# Changes to a minibinder against an acylphosphatase-like protein

The target was an acylphosphatase-like domain-containing protein from Bacteroidota.

Target sequence: MTTCSMITFHRATYDDGFGFACMQAAYKLGICGRMDYSPFQGVTILAEGEEDNLSAFIDWIIQHAGYINHFSNQQLNRQPFNYKEFDIYRHTA

Starting minibinder sequence: MERFVDNLAKYFSETFPSPEARKELREKIKNFLRRAREVARTKGSKEAEEEFRQLIVELLDEVIKLHNEYKASQ

Predicted starting complex, target first:
């Protein structure tokens, strides 16, 4: 069953390659969505995938994000967005 | 696929604006796009989706290596 989550947190640094690694982890786990990745607004990930794989992706984030603040994982009660890729976005608006 | 690559290149350039690293990234992206177009031309939709995912994992592995190489040289 495909589930959707909104994952938010702040990191101490945004230039250590975490964004690349996070995208790779998503593709390895069959997770689609988008990552808004900015020092101004922090990290916001909209992620969807098979329930067990999404859980593994979230565990991966916690294990690899280093020092993080204000972590939140909110399972969304909605139909999937039907993302086809996992994209990274910087400097929203 | 073009949006994905465009966003990846922007992120890389903002994170590590070395002209040499950007040139190497462009070559890796060019090779990735050539391989992706061949998959799209020759495979069924389910098989193509799996191959695209694998190509993206490979591209990101190369991007991570490139980033680490140039970061270490700063």
């Amino acid at each position: 069953m495909t589930t959707c989550s909104m994952i938010t947190f702040h990191r101490a640094t945004y230039d250590d390659g975490f964004g690349f690694a996070c995208m790779q982890a998503a593709y390895k786990l069959g997770i689609c969505g988008r990552m808004d990745y900015s020092p101004f607004q922090g990290v916001t990930i909209l992620a969807e995938g098979e329930e067990d794989n999404l859980s593994a992706f979230i565990d991966w984030i916690i294990q690899h994000a280093g020092y993080i603040n204000h972590f939140s994982n909110q399972q969304l009660n909605r139909q999937p967005f039907n993302y086809k890729e996992f994209d990274i976005y910087r400097h929203t608006a | 696929m073009e949006r994905f690559v465009d966003n990846l290149a922007k992120y890389f350039s903002e994170t590590f604006p070395s002209p040499e690293a950007r040139k190497e990234l462009r070559e890796k992206i060019k090779n990735f796009l050539r391989r992706a177009r061949e998959v799209a031309r020759t495979k069924g939709s389910k098989e193509a989706e799996e191959e695209f995912r694998q190509l993206i994992v490979e591209l990101l592995d190369e991007v991570i290596k490139l980033h680490n190489e140039y970061k270490a040289s700063q």

All structures and outcomes here were computed with a predictive model rather than measured, and real binding may differ.

## 1. E14A/T15E/D61S

The binder mutant E14A/T15E/D61S was favored by the calculation over the starting design and became the running best. In helix 1, alanine at position 14 gave up a salt bridge to the target's R90, while E15 lay against the target's D15 as threonine had. In helix 3, D61 had only grazed the target's Q24, whereas the small hydroxyl of S61 formed a hydrogen bond with it. That bond may have contributed, but the gain could not be assigned to any one of the three changes.

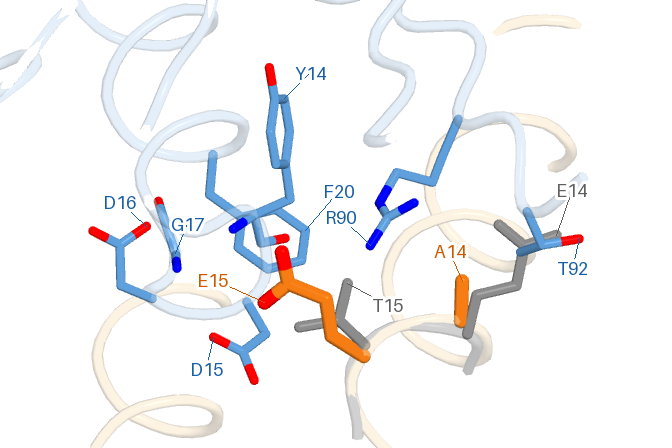
T15E and E14A near the target's D15, R90 and T92, with old side chains in gray, new ones in orange and target residues in blue. Throughout, dashed lines are the polar contacts of just the one model drawn; the discussion ignores those that don't recur across predictions.

## 2. E15Y/L60Y

The calculation strongly disfavored E15Y/L60Y, and the running best was kept. The binder's E15 had rested on the target's D15, and its L60 on the target's M23 and Q24. With tyrosine at both positions, the model could not place the binder reliably, so there were no new contacts to interpret. The large, rigid rings may have been hard to accommodate at one or both sites.

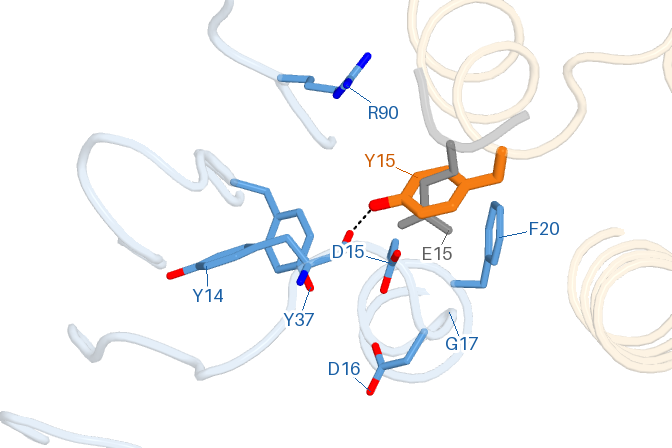
E15Y with the target's loop from Y14 to G17, along with F20, Y37 and R90.

## 3. Y11I

Y11I was neither favored nor disfavored, and it was not carried forward. In helix 1, the binder's tyrosine had reached across the target's G19, F20, Y37, I88 and R90 and made a hydrogen bond to the G19 backbone. Isoleucine retained only the packing against F20 and I88. Meanwhile, the binder's N7 gained a hydrogen bond to the backbone of the target's I88. The tyrosine's broad reach was apparently dispensable, or its loss was offset by the new bond.

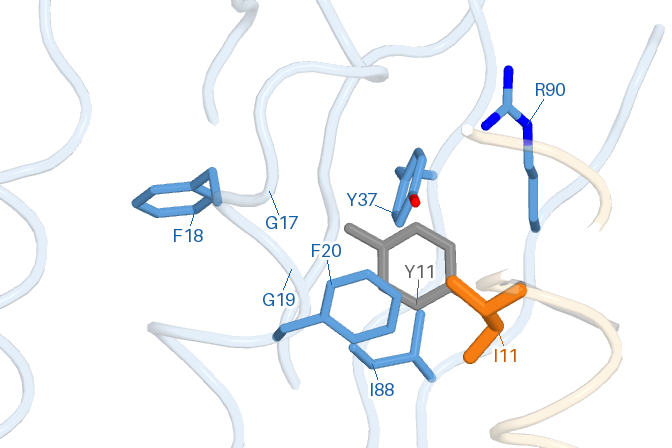
Y11I among the target's G19, F20, Y37, I88 and R90.

## 4. R53I/H67N/K71N

R53I/H67N/K71N was heavily disfavored by the calculation and was set aside. All three changes lay in the binder's helix 3. R53 had packed against the target's Y27, and H67 against its D16, G17 and F20. K71 had formed a salt bridge with the target's D15 and a hydrogen bond to that residue's backbone. The smaller replacements hardly reached these partners.

Elsewhere, the binder's Y11 lost its hold on the target's G19 backbone and Y37, and V57 lost its backbone hydrogen bond to the target's Q24. Loosening widely separated parts of the helix at once probably unsettled the whole interface.

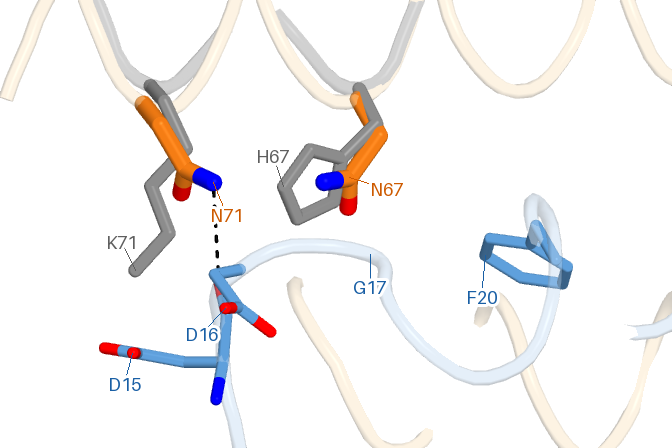
H67N and K71N beside the target's D15, D16, G17 and F20.

## 5. Y11N

The calculation favored Y11N, which became the running best. Asparagine gave up the tyrosine's contacts with the target's G19 and Y37 but still packed against F20 and I88. It also formed hydrogen bonds to the I88 backbone and to R90. Nearby, the binder's N7 settled against the target's D87 and bonded to the I88 backbone, and A14 came to rest on R90.

A short amide can both donate and accept hydrogen bonds, which suits the exposed backbone of a strand. Isoleucine at position 11 had also allowed N7 to bond to I88, without any benefit, so the asparagine's own polar contacts were the likelier source of the gain.

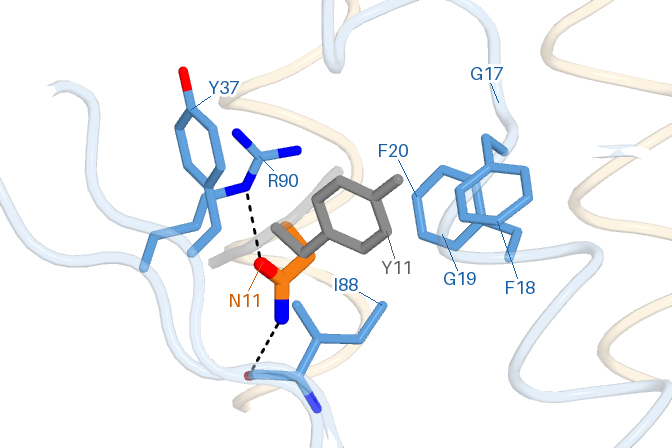
Y11N with the target's G19, F20, Y37, I88 and R90.

## 6. V57Q

V57Q was sharply disfavored, leaving the running best in place. In the binder's helix 3, valine had packed against Q24, Y27 and K28 of the target's helix, with its backbone hydrogen-bonded to Q24. Glutamine still touched Y27 and K28 but lost both the packing and the bond with Q24. Because this was a single change, the penalty belonged to position 57. A compact, nonpolar side chain seemed to let the helices approach closely enough for the backbone bond, which the longer, polar glutamine may have prevented.

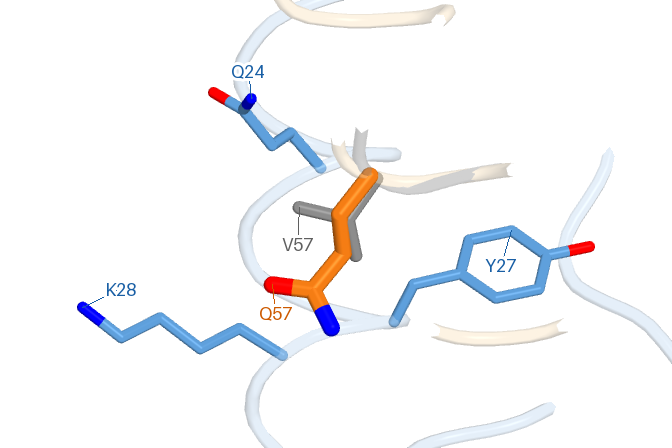
V57Q facing the target's Q24, Y27 and K28.

## 7. F52I/I56K

F52I/I56K was favored by the calculation and took over as the running best. Both changes were in the binder's helix 3, where position 52 had no lasting contact with the target before or after. K56 preserved the isoleucine's packing against the target's Y27 and added a salt bridge to E85. Lysine can do both because its hydrocarbon stem lies along a ring while its charged tip reaches an acid beyond.

In helix 1, R3 gained packing against the target's E85, a salt bridge to D87 and a hydrogen bond to Y89, while N7 lost a hydrogen bond to D87. The lysine offered the most direct explanation for the improvement, although it was not tested apart from F52I.

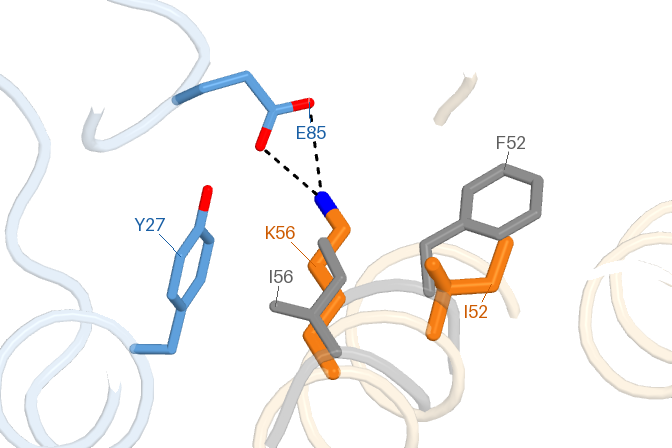
I56K and F52I, shown with the target's Y27 and E85.

## 8. L8V

The calculation was indifferent to L8V, and leucine was retained. In the binder's helix 1, L8 had packed against the target's F20, whereas the shorter valine packed against M23. One hydrophobic contact thus replaced another on the same target helix, suggesting some latitude in how this space was filled.

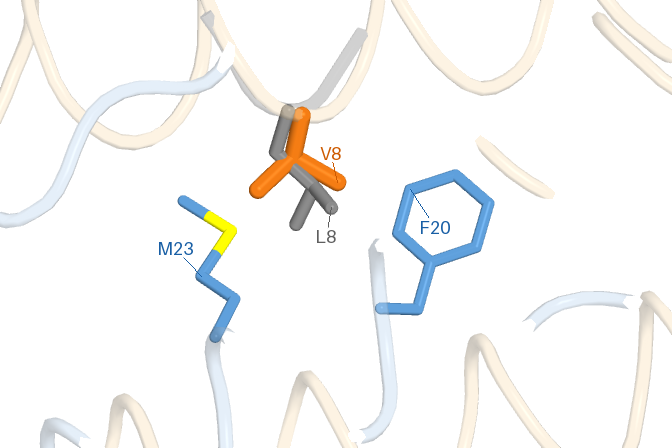
L8V next to the target's F20 and M23.

## 9. F4V/N11D/R53W

F4V/N11D/R53W was strongly disfavored and was dropped. The binder's F4 had covered the target's M23 and Y27, but valine made no sustained contact. D11 formed backbone-mediated hydrogen bonds with the target's R90, yet lost the asparagine's packing on F20 and its bond to the I88 backbone. W53 spread over the target's Y27, G30 and C32, keeping the arginine's hydrogen bond to the Y27 backbone but losing the one to K28. The binder's R3 and N7 also lost some of their contacts along the target's E85 to Y89 stretch.

The tryptophan's wider footprint did not rescue the mutant. Uncovering the hydrophobic patch under F4 was a plausible cost, though the other changes could have shared the blame.

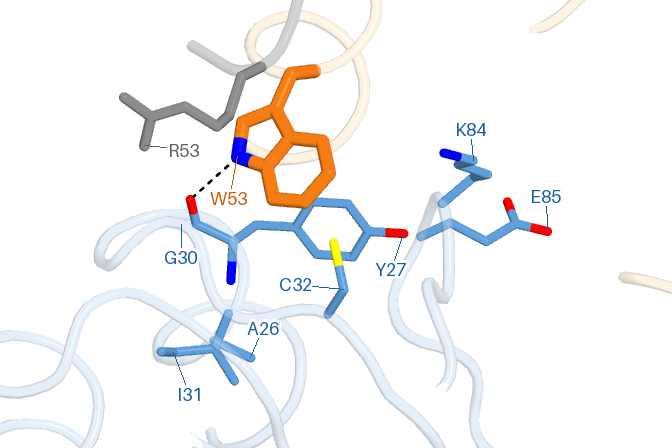
R53W near the target's Y27, G30, C32 and E85.

## 10. N11E/E15Q/H67F

N11E/E15Q/H67F came out about level with the running best, which was kept. The binder's E11 still packed against the target's F20 and I88. It exchanged the asparagine's hydrogen bonds for a salt bridge to R90, but also brought its negative charge close to the target's D15.

In the running best, the binder's E15 had by now formed its own salt bridge to R90 and a hydrogen bond to the target's G17 backbone. Q15 lost both, while still packing against D15 and F20. F67 preserved the histidine's packing on the target's D16, G17 and F20 without its bonds to the loop backbone, and the binder's K71 let go of D15.

So many polar losses were surprisingly well tolerated. The acid at position 11 may have stood in for the one at 15, and an aromatic ring may have supplied most of what position 67 needed.

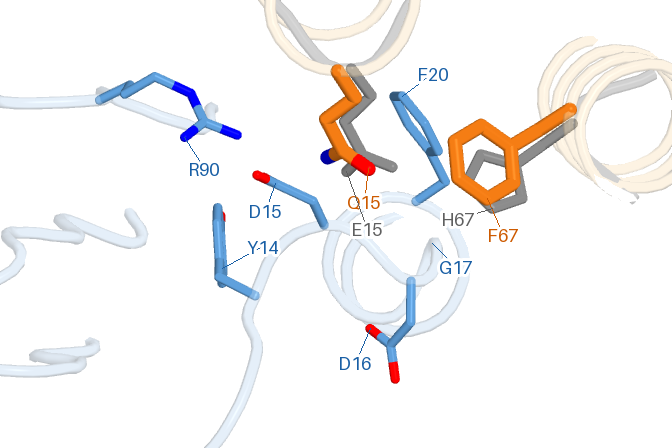
E15Q and H67F around the target's D15, D16, G17, F20 and R90.

## 11. L8V/K46A

L8V/K46A was neither favored nor disfavored by the calculation and was not adopted. As in mutant 8, valine moved the packing of binder position 8 from the target's F20 to M23. Position 46, in helix 3, stayed clear of the target as either lysine or alanine, and removing its charge had no evident effect.

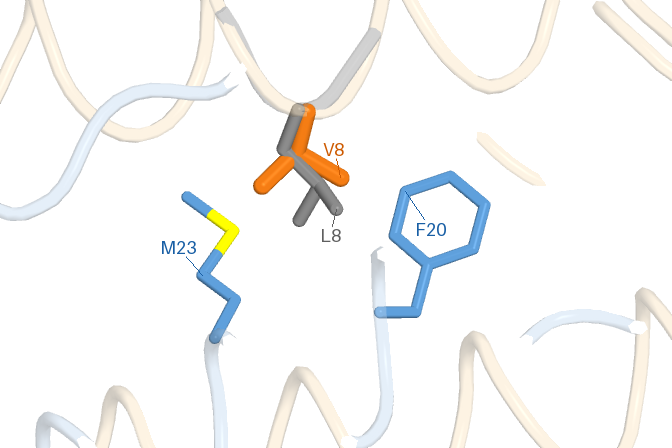
L8V with the target's F20 and M23.

## 12. R35K

R35K left the calculated outcome essentially unchanged, so the running best stood. The change swapped one positive side chain for another in the binder's helix 2. Neither engaged the target, which was consistent with the neutral result.

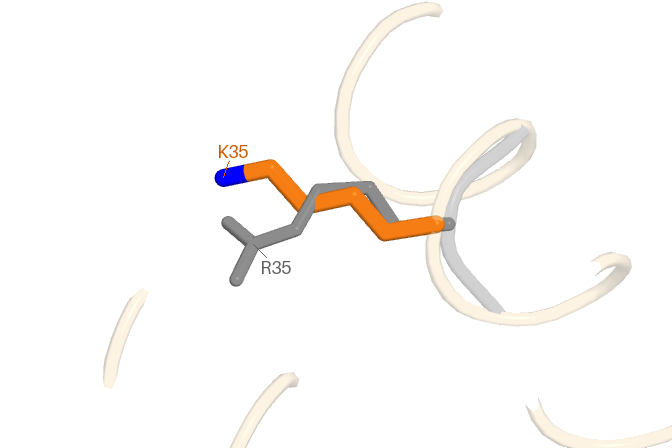
R35K, with no target residue near enough to be drawn.

## 13. R3S

The calculation showed no preference between R3S and the running best, and arginine stayed. The binder's R3 had packed against the target's E85, formed a salt bridge with D87 and hydrogen-bonded to Y89. Serine merely brushed E85 and D87, and the binder's I64 also lost its packing on the target's Q24.

The contacts alone did not explain why this cost so little, although salt bridges near solvent often add little because water competes for both partners. The result also argued against crediting R3 with the gain in mutant 7.

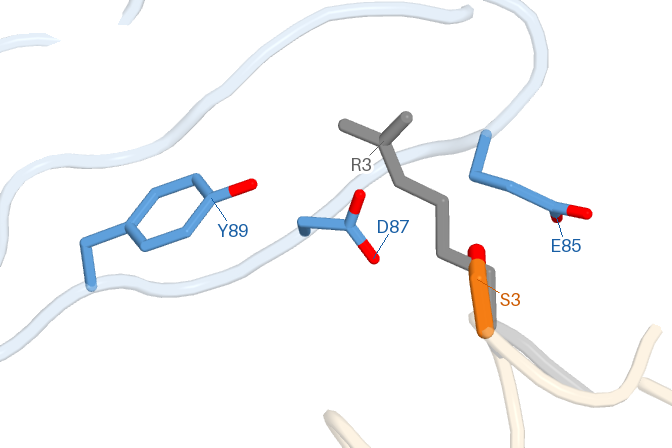
R3S beside the target's E85, D87 and Y89.

## 14. K28L

K28L was neutral in the calculation and was not carried forward. The binder's K28 sat in helix 2, and neither it nor the leucine made any persistent contact with the target. The added hydrophobic surface therefore had no partner across the interface.

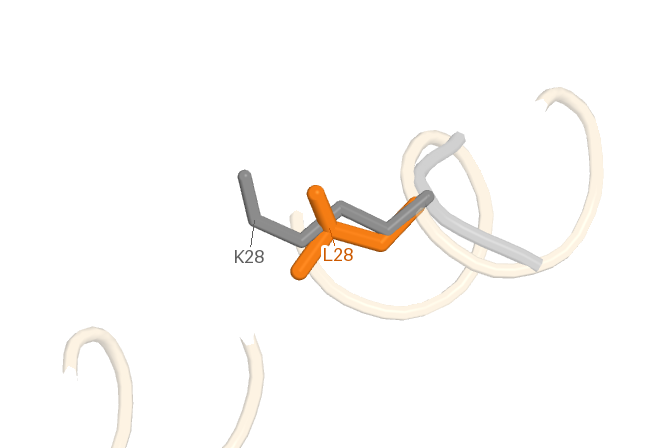
The binder change K28L, with no target residue within drawing range.

## 15. L8M/R53V/L60M

L8M/R53V/L60M was disfavored by the calculation, and the running best was retained. The binder's M8 only skimmed the target's F20 and M23, where leucine had packed on F20. V53 barely reached the target's Y27, giving up the arginine's packing there and its hydrogen bonds to the Y27 and K28 backbones. M60 kept the leucine's contacts with the target's M23, Q24 and Y27, while the binder's A14 slipped off R90.

As in mutant 4, a short, branched residue at position 53 lost hold of Y27. This made R53V a reasonable suspect, though neither mutant isolated that position.

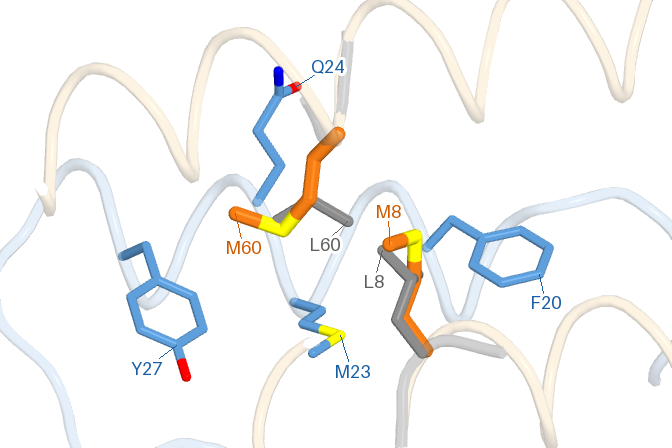
L60M and L8M against the target's F20, M23, Q24 and Y27.

## 16. N7R/I64V

The calculation disfavored N7R/I64V, and neither change was kept. The binder's R7 maintained the asparagine's packing on the target's D87 and its bond to the I88 backbone, and extended to Y89. In helix 3, V64 still touched the target's F20 and A21 but no longer Q24. The binder's R3 lost its contacts with the target's E85 and D87, and A14 lost R90.

The long arginine may have disturbed the seating of helix 1, or the smaller valine may have left helix 3 underpacked. Mutant 13 had tolerated similar losses at R3 and position 64, so the contacts gave no firm explanation.

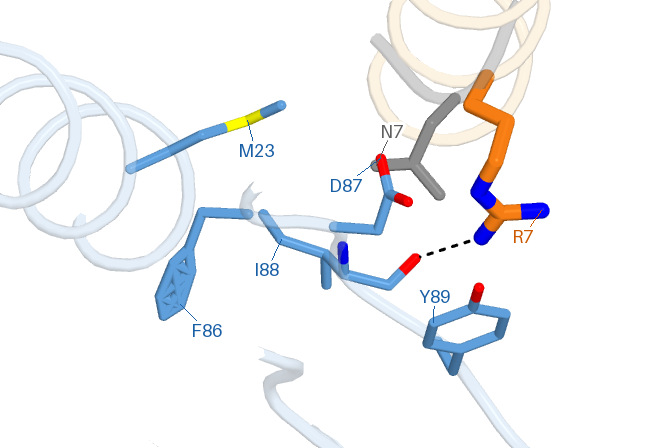
N7R alongside the target's D87, I88 and Y89.

## 17. M1I/N7P/V57R

M1I/N7P/V57R was severely disfavored by the calculation and was discarded. The model found no dependable arrangement for the complex. The binder's terminal M1 had scarcely touched the target's E85, but N7 had bonded to the target's I88 backbone, and V57 had nestled against Q24, Y27 and K28.

Proline lacks a backbone NH and could have distorted helix 1. Arginine put a long, charged side chain beside the target's positive K28, at a site where glutamine had already fared badly. Either might have been enough to disrupt the interface.

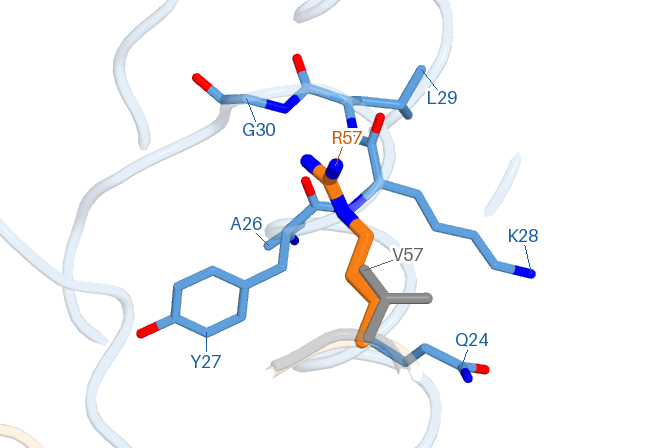
V57R near the target's Q24, Y27 and K28, with the mutant superimposed on the earlier design's pose.

## 18. E15I/L60F

E15I/L60F was strongly disfavored, and the running best remained. The binder's I15 still packed against the target's D15, F20 and R90 but could form neither the salt bridge to R90 nor the hydrogen bond to the G17 backbone. F60 touched the target's M23, Q24 and Y27, as leucine had. Around it, the binder's F4 lost the target's M23, I64 lost Q24, and R3 lost its packing on E85.

These neighboring losses suggested that the ring wedged the surfaces apart, in keeping with the poor result for the mutant carrying L60Y. Both mutants also removed E15, however, and this one had no new acid at position 11 to take its place, so the two effects could not be separated.

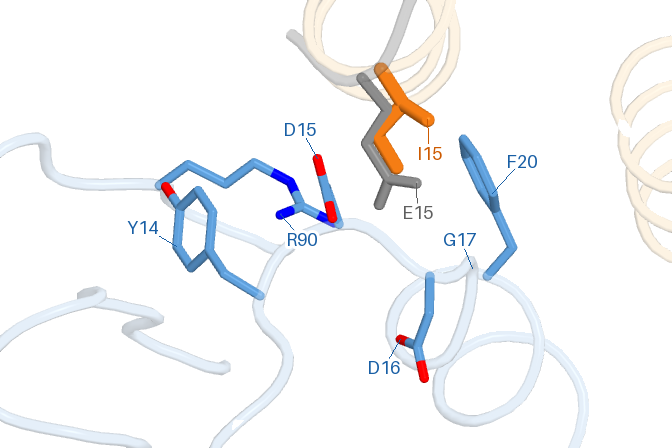
E15I among the target's D15, G17, F20 and R90.

## The final design and what the target wants

The best design overall was mutant 7, which carried Y11N/E14A/T15E/F52I/I56K/D61S relative to the start. The calculation favored it over the starting design by a wide margin and predicted its interface with confidence.

Final minibinder sequence: MERFVDNLAKNFSAEFPSPEARKELREKIKNFLRRAREVARTKGSKEAEEEIRQLKVELLSEVIKLHNEYKASQ

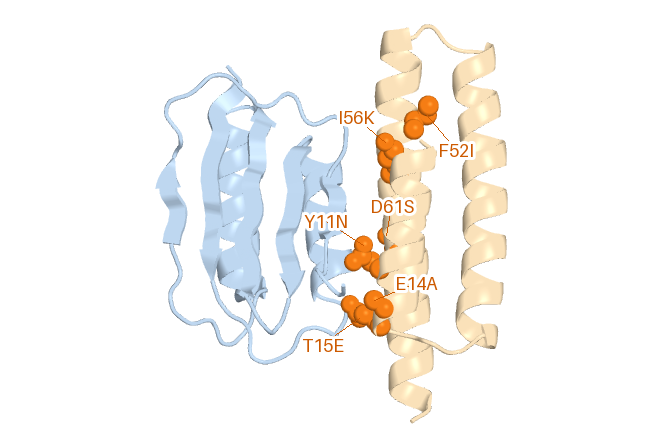
The whole final complex, with the target in pale blue, the binder in pale orange and the side chains that differ from the start as orange spheres.

The predictions favored a closely fitted hydrophobic core over the target's F20, M23, Q24 and Y27, supplied by the binder's F4, L8, F12, V57, L60, V63 and I64. The clearest requirement was at position 57, where compact valine was far preferable to glutamine. Position 8 accepted leucine or valine. Leucine at 60 and phenylalanine at 4 appeared worth keeping, though their replacements were tested only alongside other changes.

Around this core, the predictions favored polar side chains matched to the target's backbone and charges. Asparagine at binder position 11 gave the one improvement traced to a single change, bonding to the target's I88 and R90 with N7 alongside. The better designs also offered an acid to R90 from position 15, a serine to Q24 from 61 and a lysine to Y27 and E85 from 56. They kept a long arginine at 53 against the target's Y27 and a ring at 67 against its D16, G17 and F20. Changes at binder positions 3, 28, 35 and 46 made little difference.

On this evidence, the features to avoid were long polar or charged residues at 57, aromatic rings at 60 combined with loss of the acid at 15, proline within helix 1, and shortening several contact residues of helix 3 at once.